Researcher: The target is a DUF1905 domain-containing protein from Actinomycetes: MKPSFEFTSELTPWESKPSVYFLQVPPDVGANVNDVPTPPRGFGSIAVEVTIGGSTWNTSIFPISSEPDSFFLPVKAAVRRAEGLDEGDLVHATIQLV

The starting binder is a nanobody, numbered sequentially along its chain: DVQLVESGGGLVQPGGSLRLSCAASGFTGTIHAMGWFRQAPGKEREFIGAIIVEEGRIFYAVSVKGRFTISRDNSKNTLYLQMNSLRPEDTAVYYCAALVDYYGEGYHQEEYWGQGTLVTVSS

Structure prediction before any mutation:
Amino acid sequence: MKPSFEFTSELTPWESKPSVYFLQVPPDVGANVNDVPTPPRGFGSIAVEVTIGGSTWNTSIFPISSEPDSFFLPVKAAVRRAEGLDEGDLVHATIQLV
Amino acid sequence: DVQLVESGGGLVQPGGSLRLSCAASGFTGTIHAMGWFRQAPGKEREFIGAIIVEEGRIFYAVSVKGRFTISRDNSKNTLYLQMNSLRPEDTAVYYCAALVDYYGEGYHQEEYWGQGTLVTVSS
Repeated sequence: MKPSFEFTSELTPWESKPSVYFLQVPPDVGANVNDVPTPPRGFGSIAVEVTIGGSTWNTSIFPISSEPDSFFLPVKAAVRRAEGLDEGDLVHATIQLV
Repeated sequence: DVQLVESGGGLVQPGGSLRLSCAASGFTGTIHAMGWFRQAPGKEREFIGAIIVEEGRIFYAVSVKGRFTISRDNSKNTLYLQMNSLRPEDTAVYYCAALVDYYGEGYHQEEYWGQGTLVTVSS
């Protein structure tokens, strides 16, 4: 059984390329994710299946270098369009470790 | 098999510039992300920056923000690292890495590494 986690976070544009959007995995959830043994990776990323609304897809969450136990979750344009998501929306997401 | 080949390393004076290249080949999966890392002697490998390919998102470590630029040539699957304002503490072996998605008998992701290219910043 692969663990899953839920959180709500604000859809945020990335500074260097505003057409790119992410959700922060907050530190309380990220700490629980970090407690799950996973194979080590140089990127520090964790492969996940993500569900937002009716959309489910595979991606990775990446550590935020300035914040321990925090990750960012990229939200691709196809999902943003399908779910009607815009900058600043509060988004509920479920991630399941792969 | 995926192969990542770095090139462009060498000796450069402080304040100088270098451009590194990473040629990627041999994919049967889909490249999810590519990134640059470095390892100085006696230190842990350090993340420099990465691109998430589908979204085009690029992010950098704080230590190199504003001095280093990542770009990618989509037509050649080549990742670049432009390094400007180089300092002696940038001396390291620089590695290219990729995360590759596979679909088939279930989703999984594999991580691949190049052999590295040496950059020496010294008077």

Where do they meet?

Modeller: The structures and binding effects here are computed, so treat them as plausible estimates rather than measurements. The binder's CDR2 covers a hydrophobic target patch of W14, V20, F62 and F72. Its framework and CDR3 surround the target's R41–G42–F43 loop, while CDR1 and CDR3 reach the strand carrying N58, T59 and S60.

Researcher: What does R57→V/Y107→H/E111→Q do to the binder?

Modeller: Predicted binding is improved, making this the running best. In CDR2, V57 keeps target W14, V20 and F72 but loses F22. In CDR3, H107 loses target V98, and Q111 loses the hydrogen bond to target F43's backbone. Binder H32 gains a hydrogen bond to target S60, which may compensate, but no single edit can be credited.

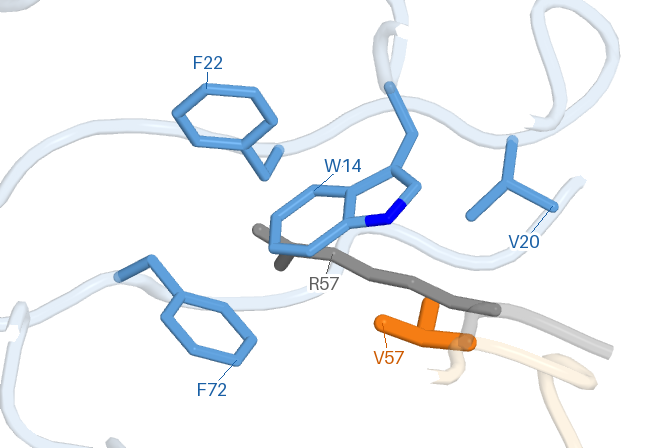
R57→V beside target W14, V20, F22 and F72, with the old side chain gray, the new orange and the target blue. Each close-up shows one of several predicted models, with close polar atoms joined by dashes; the description keeps to bonds found in a majority of the models.

Researcher: And Q109→E in CDR3?

Modeller: It reduces predicted binding. E109 keeps the hydrogen bond to target S60 and forms a salt bridge with R41 in place of a backbone hydrogen bond. Binder L99 also leaves target F62, so the charge pair may not repay what is lost.

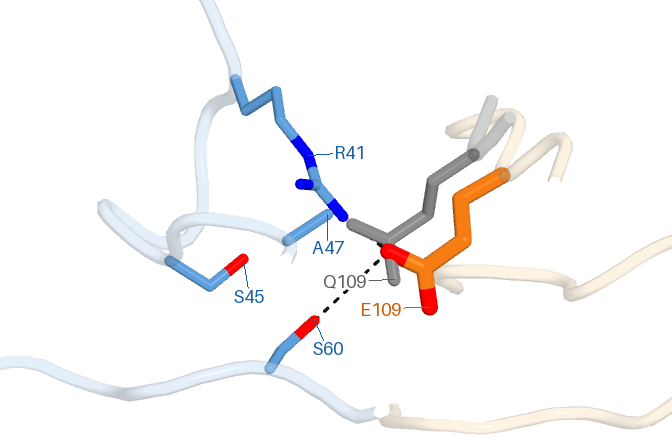
Q109→E with target R41, S45, A47 and S60.

Researcher: What about A33→D/A50→E/A98→Y?

Modeller: Predicted binding is greatly reduced, and no reliable pose emerges. Binder A33 lies against target F62, and A50 against F43, which A98 only grazes. Acids probably suit these rings poorly, though tyrosine's bulk could also contribute.

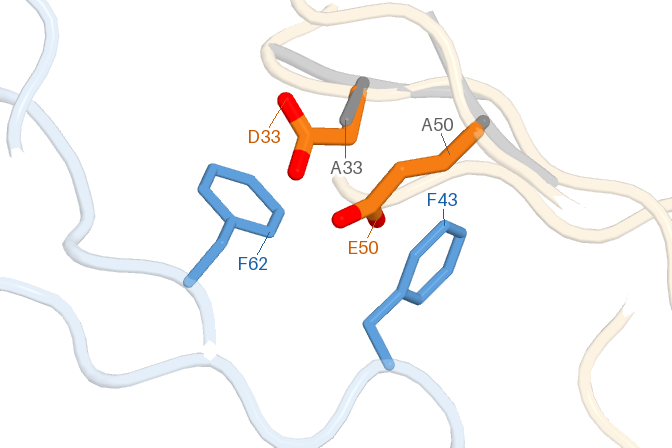
A33→D/A50→E, laid onto the earlier pose, with target F43 and F62.

Researcher: How does L99→I fare?

Modeller: Predicted binding is reduced. This CDR3 leucine spans target F43 and F62, whereas isoleucine reaches only F43, and binder Q109 loses its backbone hydrogen bond to target R41. The side chains are isomers, which points to shape as the cause.

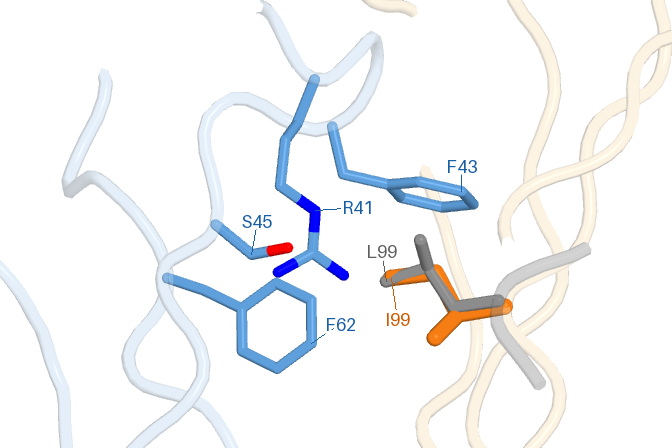
L99→I with target R41, F43, S45 and F62.

Researcher: And E54→W/Q109→W?

Modeller: Predicted binding is sharply reduced, leaving the binder's placement uncertain. Binder E54 only brushes target K76, while Q109 hydrogen-bonds to target R41 and S60. Crowding at 109 is plausible, but the trial doesn't separate the edits.

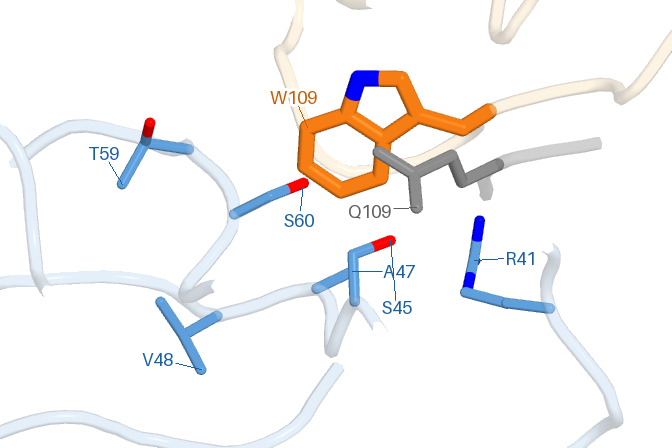
Q109→W with target residues including R41, A47 and S60.

Researcher: What happens with V57→L?

Modeller: Predicted binding is improved, and leucine is carried forward. It touches the same target residues as valine: W14, V20 and F72. Its longer side chain may fill this patch better, though the contacts alone don't explain the gain.

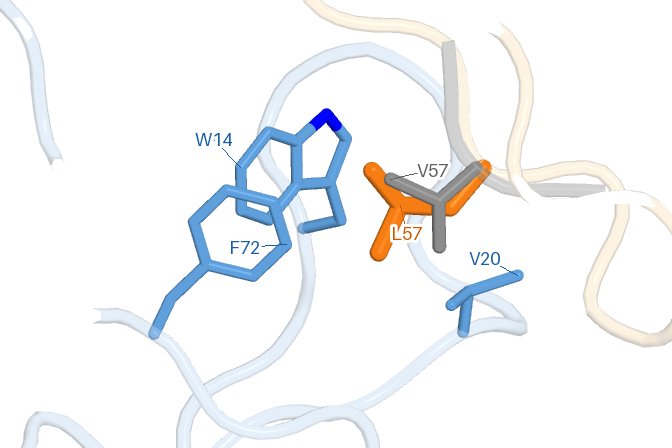
V57→L with target W14, V20 and F72.

Researcher: And H32→P/A33→N in CDR1?

Modeller: This greatly reduces predicted binding. H32 rests on target T59 and S60, hydrogen-bonding to the serine's backbone and side chain. Proline cannot donate hydrogen bonds and makes no lasting contact. N33 meets target F43, the binder shifts, and its I58 loses a backbone hydrogen bond to target W14.

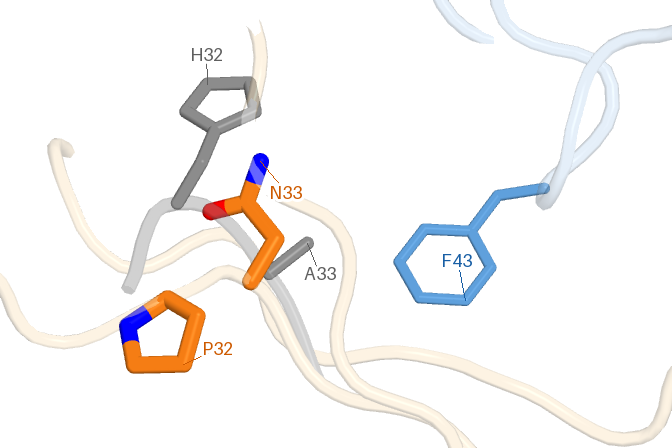
H32→P/A33→N near target F43, with the old binder laid onto the new pose.

Researcher: What comes of L57→I/Q111→E?

Modeller: Predicted binding is improved, and both edits join the running best. I57 keeps leucine's partners. The restored E111 lies against target R41 and regains the hydrogen bond to F43's backbone, while binder A33 returns to target F62. A carboxylate may suit that loop's backbone NH groups, although either edit could be responsible.

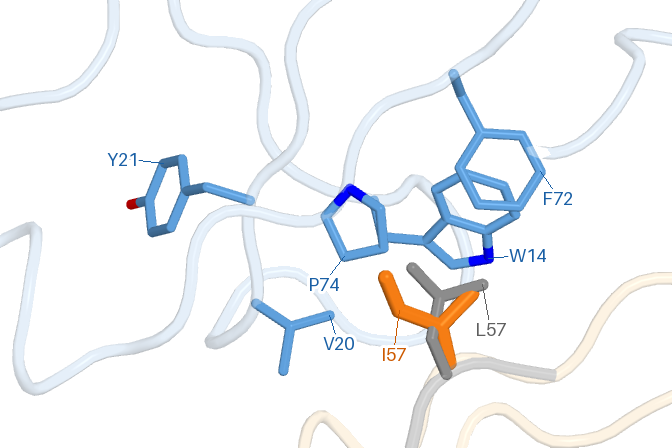
L57→I with target W14, V20, Y21, F72 and P74.

Researcher: And Y103→R in CDR3?

Modeller: Predicted binding is essentially unchanged, so tyrosine stays. Arginine gives up the contact with target N58, suggesting that it contributes little.

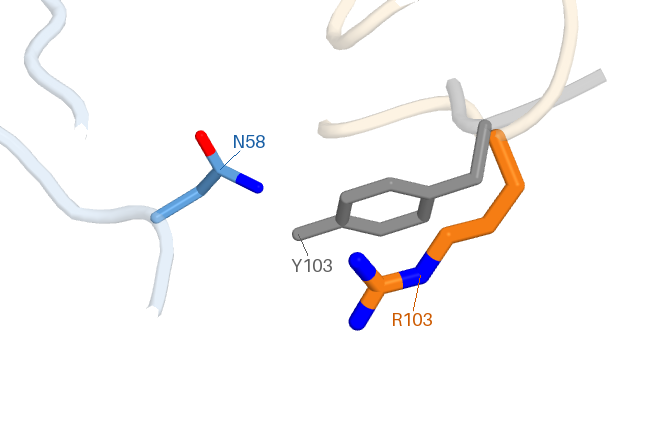
Y103→R with target N58.

Researcher: How about I52→V/F59→K/L99→V?

Modeller: Predicted binding is reduced. V52 loses target F72 and P74, K59 loses F62 and F72, and V99 loses F62. New polar contacts, including a hydrogen bond from K59 to target P63's backbone, apparently cannot replace that hydrophobic cover.

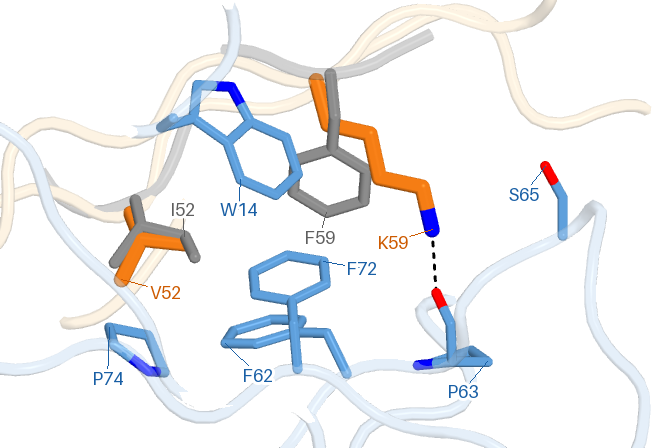
I52→V/F59→K with target residues including W14, F62, P63 and F72.

Researcher: And A50→R/G56→D/E111→L?

Modeller: Predicted binding is greatly reduced, with no dependable pose. Arginine puts bulk and charge where A50 meets target F43, and leucine cannot reproduce E111's hydrogen bonds to that loop. Either could matter, as could replacing the flexible G56 near target K17.

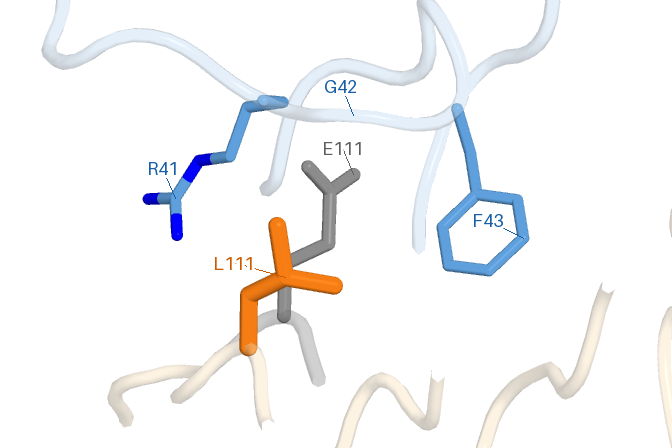
E111→L with target R41, G42 and F43.

Researcher: What does H32→D/E55→D/G56→K give?

Modeller: A large reduction in predicted binding. D32 loses target T59 and S60, the shorter D55 keeps target P74 but loses K76, and position 56 still only skims target K17. Binder Y103 and H107 also leave target N58. Losing the hold on that strand is a likely contributor.

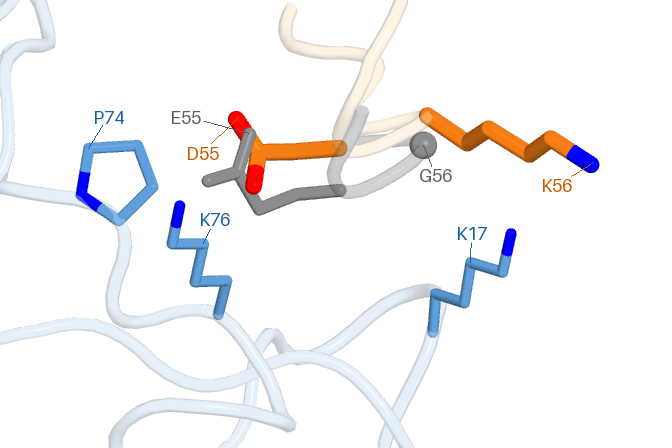
E55→D/G56→K with target K17, P74 and K76.

Researcher: And E54→Q/F59→I/H107→N?

Modeller: Here predicted binding is reduced. I59 keeps target W14 and F72 but loses F62, N107 hardly reaches target N58, and Q54 has no stable partner. Binder H32 also loses a hydrogen bond to target S60. Isoleucine may lack the ring's reach at 59, though that edit isn't isolated.

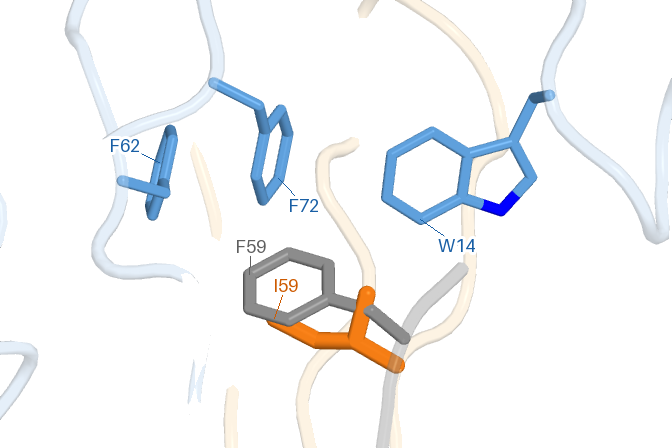
F59→I with target W14, F62 and F72.

Researcher: What about E105→P in CDR3?

Modeller: Predicted binding stays about the same, and the edit isn't kept. Neither residue touches the target consistently, and the loop seems to tolerate proline here.

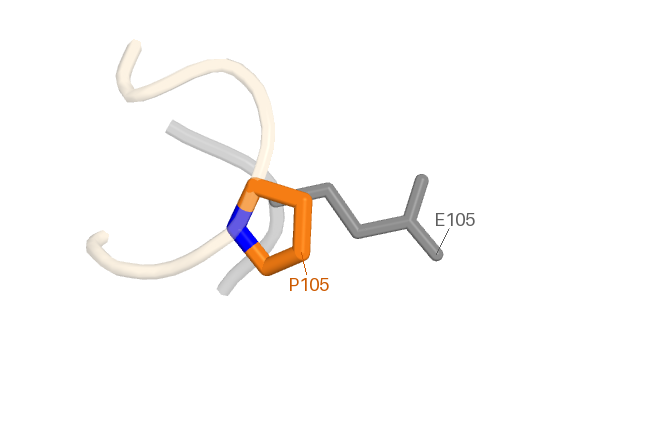
E105→P, with no target residue close enough to draw.

Researcher: And M34→Q in CDR1?

Modeller: It leaves predicted binding roughly unchanged, so methionine remains. Both residues merely graze target F43, which may be why the added polarity matters little.

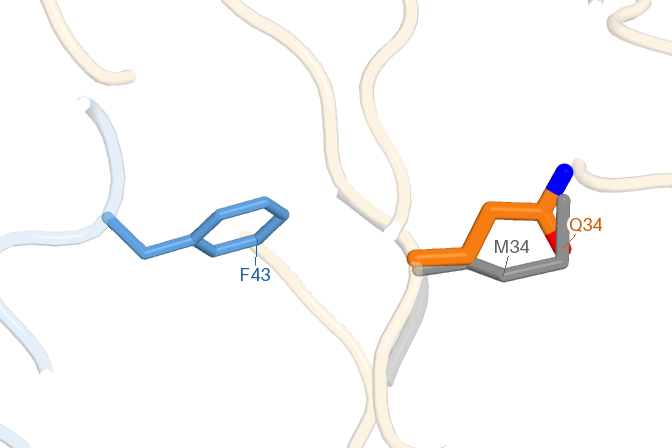
M34→Q with target F43.

Researcher: How does F59→S/E111→F fare?

Modeller: Predicted binding is severely reduced, and the binder cannot be placed with confidence. Serine lacks the ring that covers target W14, F62 and F72, while phenylalanine's side chain cannot hydrogen-bond to target G42 and F43. Both regions probably suffer.

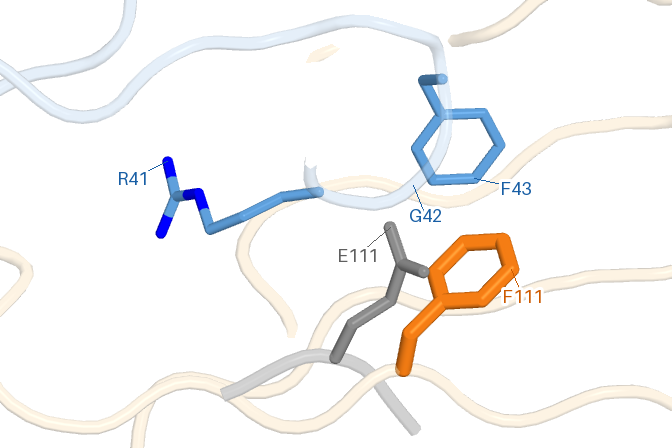
E111→F with target R41, G42 and F43.

Researcher: And A33→V/H107→Y/E111→D?

Modeller: Predicted binding is improved, and all three edits are kept. V33 touches target F43 as well as F62, Y107 regains target V98, and D111 trades hydrogen bonds to the loop's backbone for a salt bridge with target R41. Binder F47 gains target F43, while L99 loses F62. Added hydrophobic contact and charge pairing may both help, but their shares are unknown.

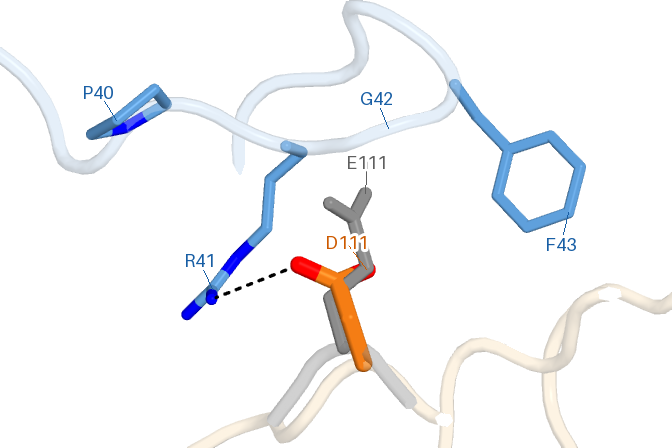
E111→D with target P40, R41, G42 and F43.

Researcher: Which design is best overall?

Modeller: That one, with greatly improved predicted binding over the start and the net edits A33→V/R57→I/E111→D: DVQLVESGGGLVQPGGSLRLSCAASGFTGTIHVMGWFRQAPGKEREFIGAIIVEEGIIFYAVSVKGRFTISRDNSKNTLYLQMNSLRPEDTAVYYCAALVDYYGEGYHQEDYWGQGTLVTVSS

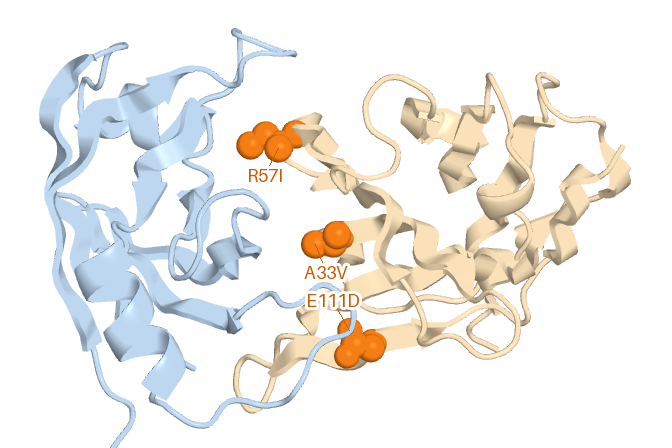
The final complex, with the target pale blue, the binder pale orange and side chains differing from the start as orange spheres.

Researcher: So what does this target want from a binder?

Modeller: The predictions favor hydrophobic cover for its aromatic residues. Binder I52, F59 and leucine or isoleucine at 57 share the patch around target W14, F62 and F72. Small nonpolar residues at binder 33 and 50, leucine at 99 and framework F37 and F47 surround target F43.

They also favor specific polar partners: binder H32 and Q109 for target S60, and an acid at 111 for the R41 loop. Binder 34, 103 and 105 each tolerate the one replacement tried.

The predictions argue against glutamate at 109 and isoleucine at 99. On the less direct evidence of combined edits, they also disfavor charges at 33 or 50, replacing H32 or F59, and large hydrophobic residues at 109 or 111.